The surface that this minibinder covers on its target, an HTH hxlR-type domain-containing protein from the Bacteroidota/Chlorobiota group, spans helices, strands and loops. Arginines and lysine give it positive charge, while prolines, tyrosines and aliphatic side chains offer places to pack. All structures and binding outcomes here are computed predictions, and none comes from an assay.

Target sequence: MRKESSTNLENEVQINASCGMAYTLDLIGGRWKPTILWRLLNYGSLRYSKLRKSMPNVSERILILQLRELENDGLVNRMIYPEVPPRVEYKLTELGLRLEPVLRLLSDWGDANRPTGD

Starting binder: MTEEQKELLKELEEIAEKYSVDDMMDFLQVYADPEDDELFEKMEKIIKEQFKKNYGDEEYEEFFENV

Computed backbone of the complex, before any changes:
Amino acid sequence: MRKESSTNLENEVQINASCGMAYTLDLIGGRWKPTILWRLLNYGSLRYSKLRKSMPNVSERILILQLRELENDGLVNRMIYPEVPPRVEYKLTELGLRLEPVLRLLSDWGDANRPTGD
Amino acid sequence: MTEEQKELLKELEEIAEKYSVDDMMDFLQVYADPEDDELFEKMEKIIKEQFKKNYGDEEYEEFFENV
Repeated sequence: MRKESSTNLENEVQINASCGMAYTLDLIGGRWKPTILWRLLNYGSLRYSKLRKSMPNVSERILILQLRELENDGLVNRMIYPEVPPRVEYKLTELGLRLEPVLRLLSDWGDANRPTGD
Repeated sequence: MTEEQKELLKELEEIAEKYSVDDMMDFLQVYADPEDDELFEKMEKIIKEQFKKNYGDEEYEEFFENV
């Protein structure tokens, strides 16, 4: 639930109005969303627990919130299989798959420039 | 907490007895609203306790306390 704050609303309008980079970062920015998308691109679909285990520096609460935002934005599908207990998997949507060239360029740049040797 | 939420906690404890921590995490993902602090925190506590029981203190600390 959004609490009333004139500063928060003004910041959102400025970011969205400024450029395509601002829009893209609003949609997929931060440490977690590009990493989630990259993992799903590379593995196709992943069980929630397997995705969580591949990202040990994120909490359950944060990861779930990030995944909900990606689902609400139409970039991932949440698949609930009606087993007992239920099993949850995530995969990229068609729209999410269109991010592949962007994510690959980000990964390539990181590989070329990180200090642990590319 | 509602009666339905209390039943969810009981069901999660039953999953802990019969299934895996991975199954418990999926259950959390389906039924817990991360903005409903009471239910989420109680489910997460159950999962963390089962994880520690299954894998020990060192693995628990590496997985949960380094985030």

Binder helix 2 runs along target R47, Y48, S49 and the P85 to V88 stretch. Helix 3 meets target E60, R61 and I64, and the binder's C-terminal end lies near target R52 to S59. Each trial changes the current lead, initially the starting binder, and is compared with it.

With F63->E in helix 4, the design is expected to bind about as well as before. Phenylalanine packs against target R52 and K53, with a backbone hydrogen bond to R52. Glutamate makes no steady contact despite those positive neighbors, so the contacts do not explain the tie. The change is dropped.

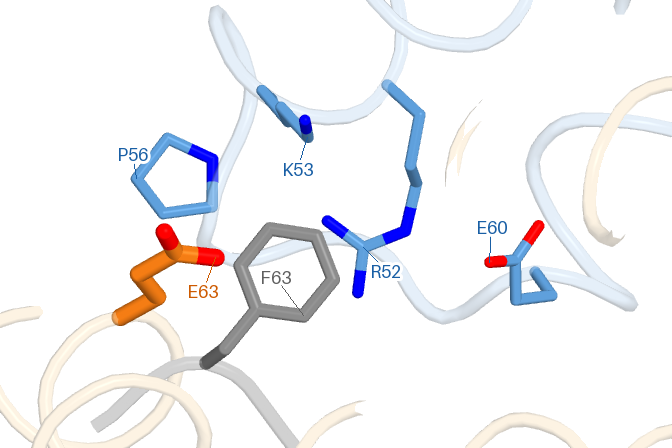
F63->E near target R52 and K53, with the old side chain gray, the new one orange and target residues blue. Throughout, dashed lines are the polar contacts of just the one model drawn; a bond that most other predictions lack is treated as absent in the text.

D26->W, in helix 2, is expected to give a much weaker binder. Aspartate forms a salt bridge with target R47, hydrogen bonds to the V88 backbone and packs against R87. The variant cannot be placed reliably, plausibly because a bulky, neutral ring suits this polar site poorly.

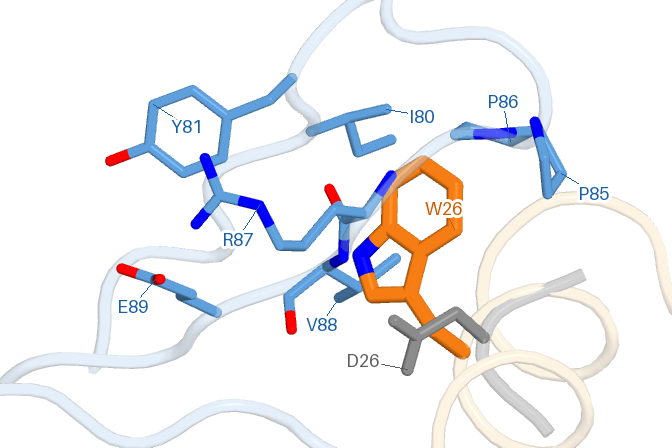
D26->W laid onto the earlier pose, beside target P86, R87 and V88.

The pair F40->W/F63->V is expected to be a weaker binder. Tryptophan covers target E60, R61 and I64 just as phenylalanine does. Valine keeps the backbone bond to target R52 but loses the packing there and on K53, and binder V67 leaves target N57 and V58. Neither change can be blamed alone.

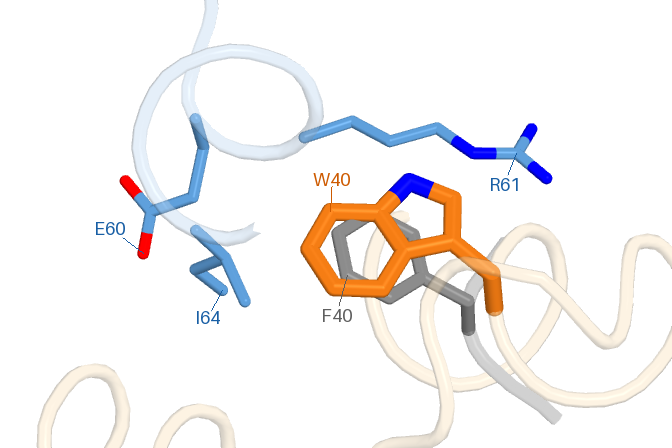
F40->W with target E60, R61 and I64.

F64->Y, in helix 4, is expected to make a stronger binder and becomes the current lead. Phenylalanine only grazes target R52 and E60, and tyrosine grazes R52. The added hydroxyl may suit these charged surroundings, but no new contact here accounts for the gain.

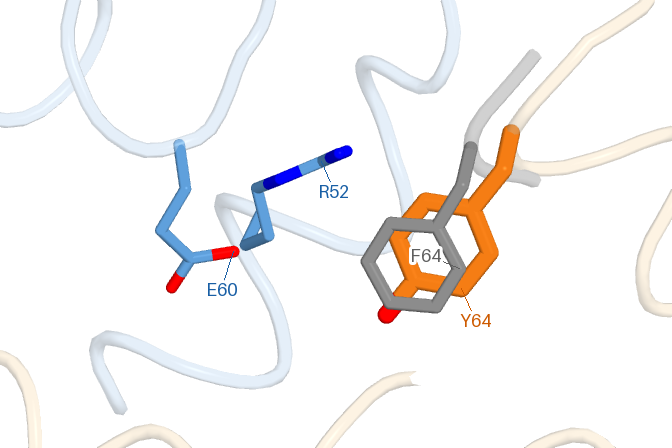
F64->Y beside target R52 and E60.

A weaker binder is expected from D26->N. Asparagine keeps a hydrogen bond to the target S49 backbone but loses the R47 salt bridge, the V88 bond and the packing. Since the two side chains are similar in size, the negative charge probably matters.

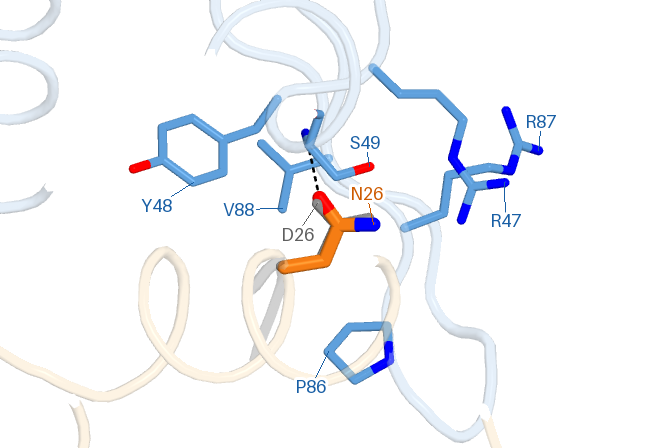
D26->N among target R47, S49, R87 and V88.

F63->L is expected to yield a stronger binder and is carried forward. Leucine retains the packing on target R52, K53 and P56, and its backbone bonds to R52, which phenylalanine's does not in the current lead. A smaller, flexible side chain may seat this helix better, although binder D26 loses its packing on target R47.

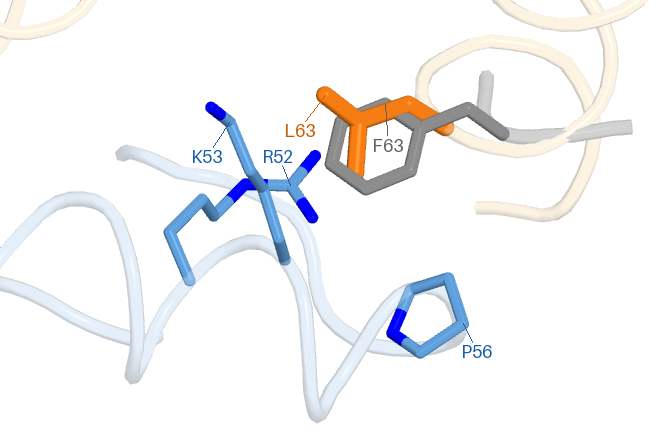
F63->L against target R52, K53 and P56.

With F51->L in helix 3, we expect a weaker binder. Phenylalanine only brushes target K53, and leucine has no steady contact. Elsewhere, binder Q29 loses a backbone bond to target R68, and binder L63 stops packing on target R52. The ring may support the interface from within the binder.

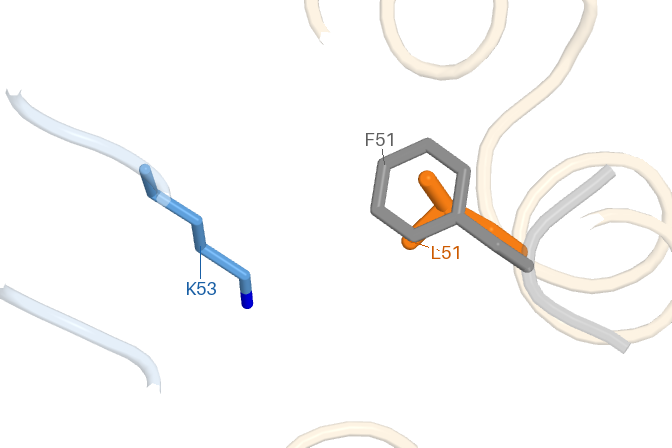
F51->L near target K53.

M25->T/N66->Y is expected to be a much weaker binder. In helix 2, threonine keeps methionine's contact with target Y48 but loses S49. Near the C-terminus, tyrosine packs on target N57, which asparagine hardly reaches. A short, branched residue may cost both reach and helix stability, but the two effects are not separated.

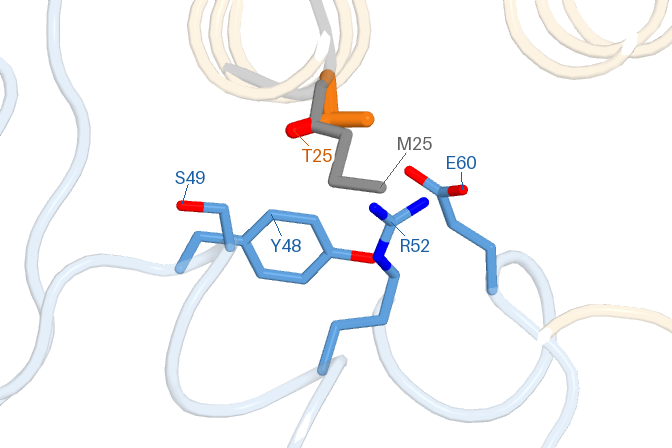
M25->T near target Y48 and S49.

For Y19->M, in the loop before helix 2, the expectation is a much weaker binder. Both residues pack on target P85, but binder I15 now loses that proline and binder L63 loses target P56. New contacts from binder M25 and L28 do not compensate. Aromatic rings stack well on proline, so tyrosine may help organize this corner.

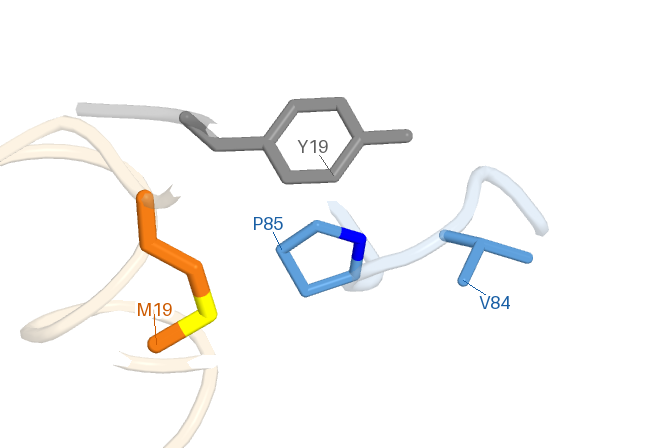
Y19->M beside target V84 and P85.

Y31->I/F51->R is expected to produce a much weaker binder. Position 31, in helix 2, loses its faint contact with target P86, while position 51 goes from brushing target K53 to brushing E60. The pose shifts, and binder V30 comes off target P86. Removing both rings may disturb the binder's own packing, though their shares are unknown.

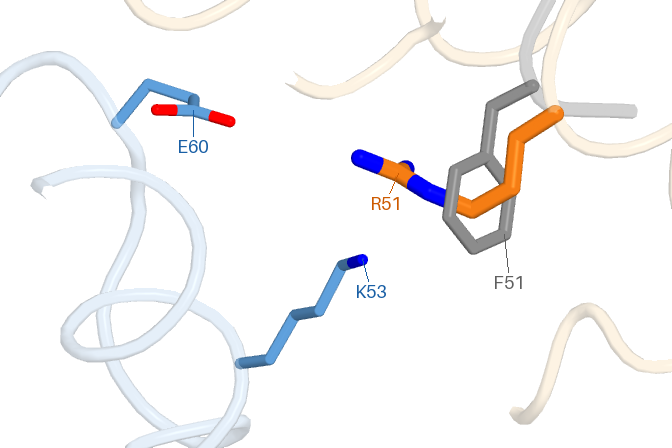
F51->R with target K53 and E60.

Q29->A/V67->N is expected to leave binding essentially unchanged. In helix 2, alanine gives up glutamine's side-chain bonds to target R68 and Y90, keeps the backbone bonds to R68 and R78, and packs on Y48 and I64. The terminal asparagine adds bonds to the target P56 and V58 backbone. Gains and losses may cancel, and the current lead stays.

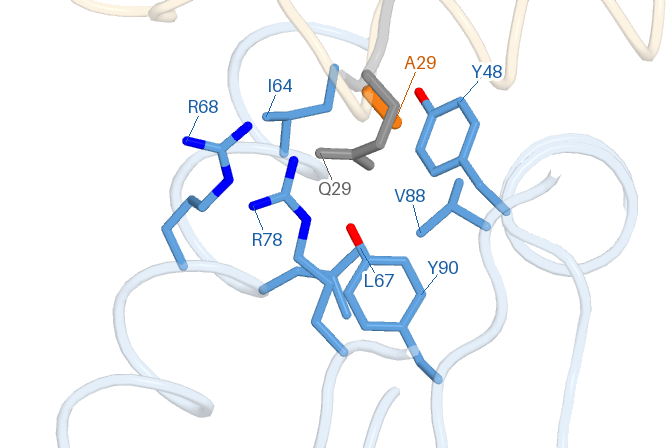
Q29->A among target Y48, I64, R68, R78 and Y90.

V30->A, in helix 2, is expected to be a weaker binder. Valine packs on target I80 and P86, whereas alanine reaches only I80. Binder F27 picks up the proline, but the smaller side chain probably leaves this hydrophobic patch underfilled.

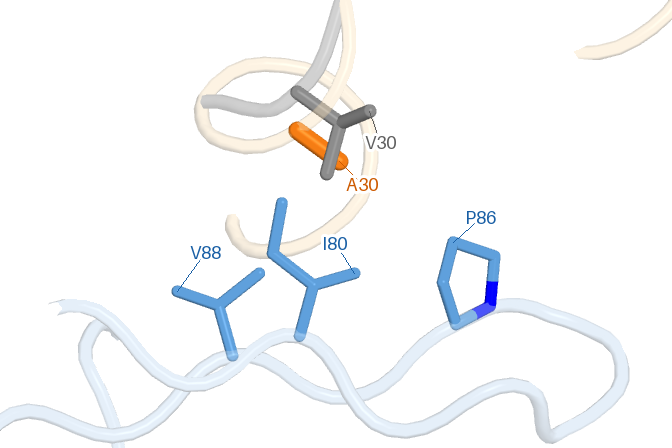
V30->A facing target I80, P86 and V88.

D22->E, also in helix 2, is expected to make little difference to binding and is not kept. Glutamate preserves the salt bridge with target K53 and packs against it, but loses aspartate's hydrogen bond to target S49. Either acid appears to serve.

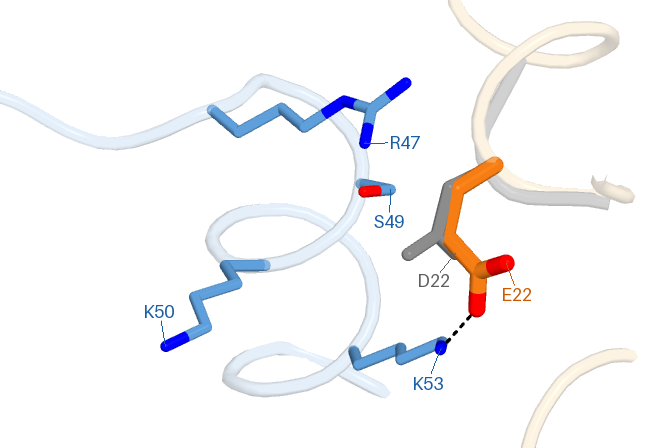
D22->E beside target S49 and K53.

A much weaker binder is expected with Y64->L. Tyrosine lightly touches target R52 and E60, while leucine lightly touches P56 and N57 instead. Its binder neighbor L63 loses both its packing and its backbone bond to target R52. An aromatic ring at 64 may hold this end of helix 4 in place.

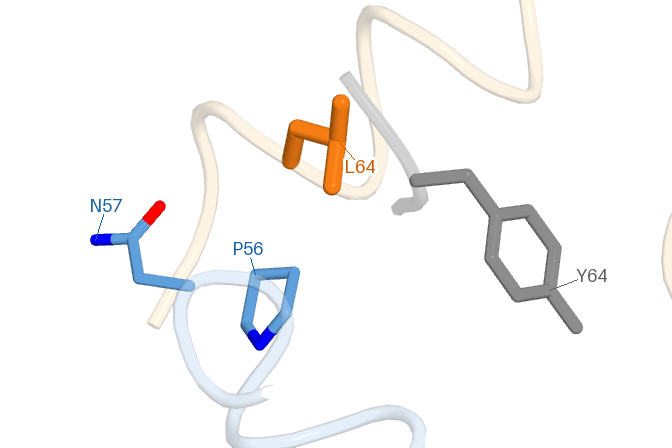
Y64->L near target P56 and N57, with the old binder laid onto the new pose.

D23->F/P34->L is expected to make a much weaker binder. Aspartate, in helix 2, pairs with target R47 and packs on P85. The loop proline packs on target I64 and L65, with a backbone bond to R61. No dependable pose emerges for the variant, and the lost charge, the altered loop or both could be responsible.

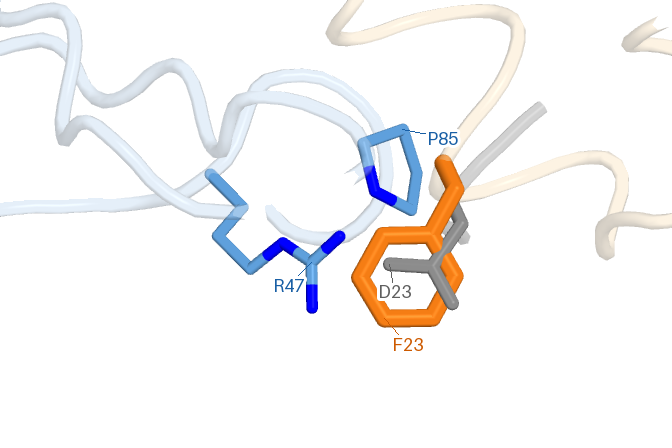
D23->F near target R47 and P85.

Q29->A/V30->I is expected to be a stronger binder and becomes the current lead. Alanine again packs on target Y48 and I64, giving up the bonds to R68 and Y90. Isoleucine keeps target I80 and P86, adds V88, and forms a backbone bond to R78. Better filling of this patch would fit the loss with V30->A, but isoleucine is never tested alone, so the credit belongs to the pair.

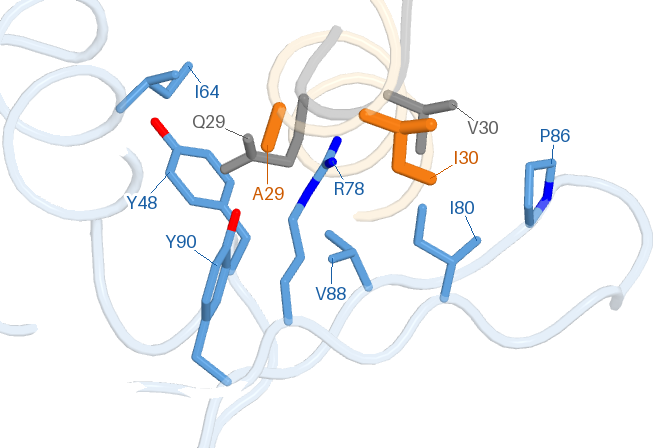
Q29->A/V30->I against target Y48, I64, R78, I80, P86 and V88.

With E41->N in helix 3, the design is expected to be a comparable binder, and glutamate stays. A hydrogen bond replaces the salt bridge to target R61. Binder D37 also pairs with that arginine, which may make the charge at 41 dispensable.

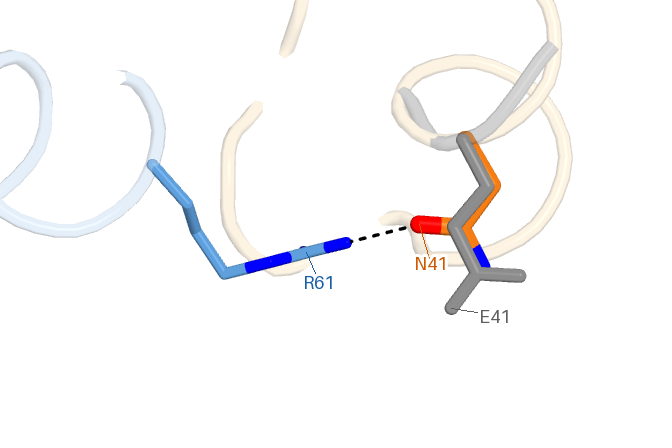
E41->N beside target R61.

The best design carries Q29->A/V30->I/F63->L/F64->Y and is expected to be a much stronger binder than the start. In its confidently modelled interface, binder Y64 packs against target E60 and hydrogen bonds to it.

Final binder: MTEEQKELLKELEEIAEKYSVDDMMDFLAIYADPEDDELFEKMEKIIKEQFKKNYGDEEYEELYENV

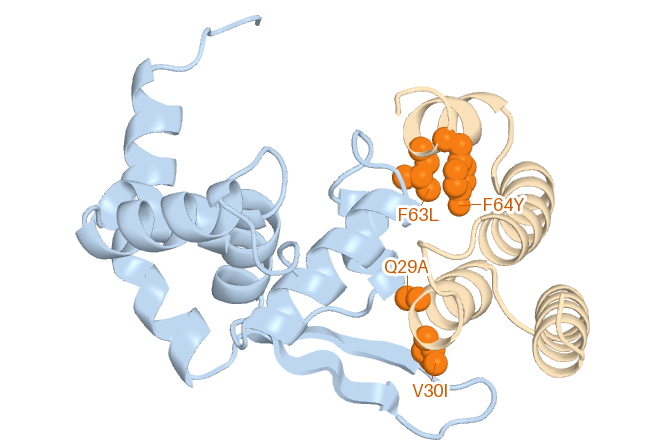
The final complex, with the target pale blue, the binder pale orange and side chains that differ from the start as orange spheres.

The predictions favor a binder whose acids meet this target's positive charges: aspartate at 26 facing target R47, and either acid at 22 facing target K53. Binder D23, D33 and D37 pair with target R47, R68 and R61, respectively, though none is tested alone. For packing, the predictions favor alanine at 29 together with isoleucine at 30 across target Y48, I64, I80, P86 and V88, tyrosine at 19 on target P85, and leucine at 63 with tyrosine at 64 around target R52 and E60.

They disfavor a neutral or bulky residue at binder position 26, a smaller one at 30, and the loss of the aromatic ring at 19, 51 or 64, even where that ring scarcely reaches the target. Binder M25, Y31, P34 and F40 are replaced only within pairs expected to bind more weakly, so keeping them is the cautious choice.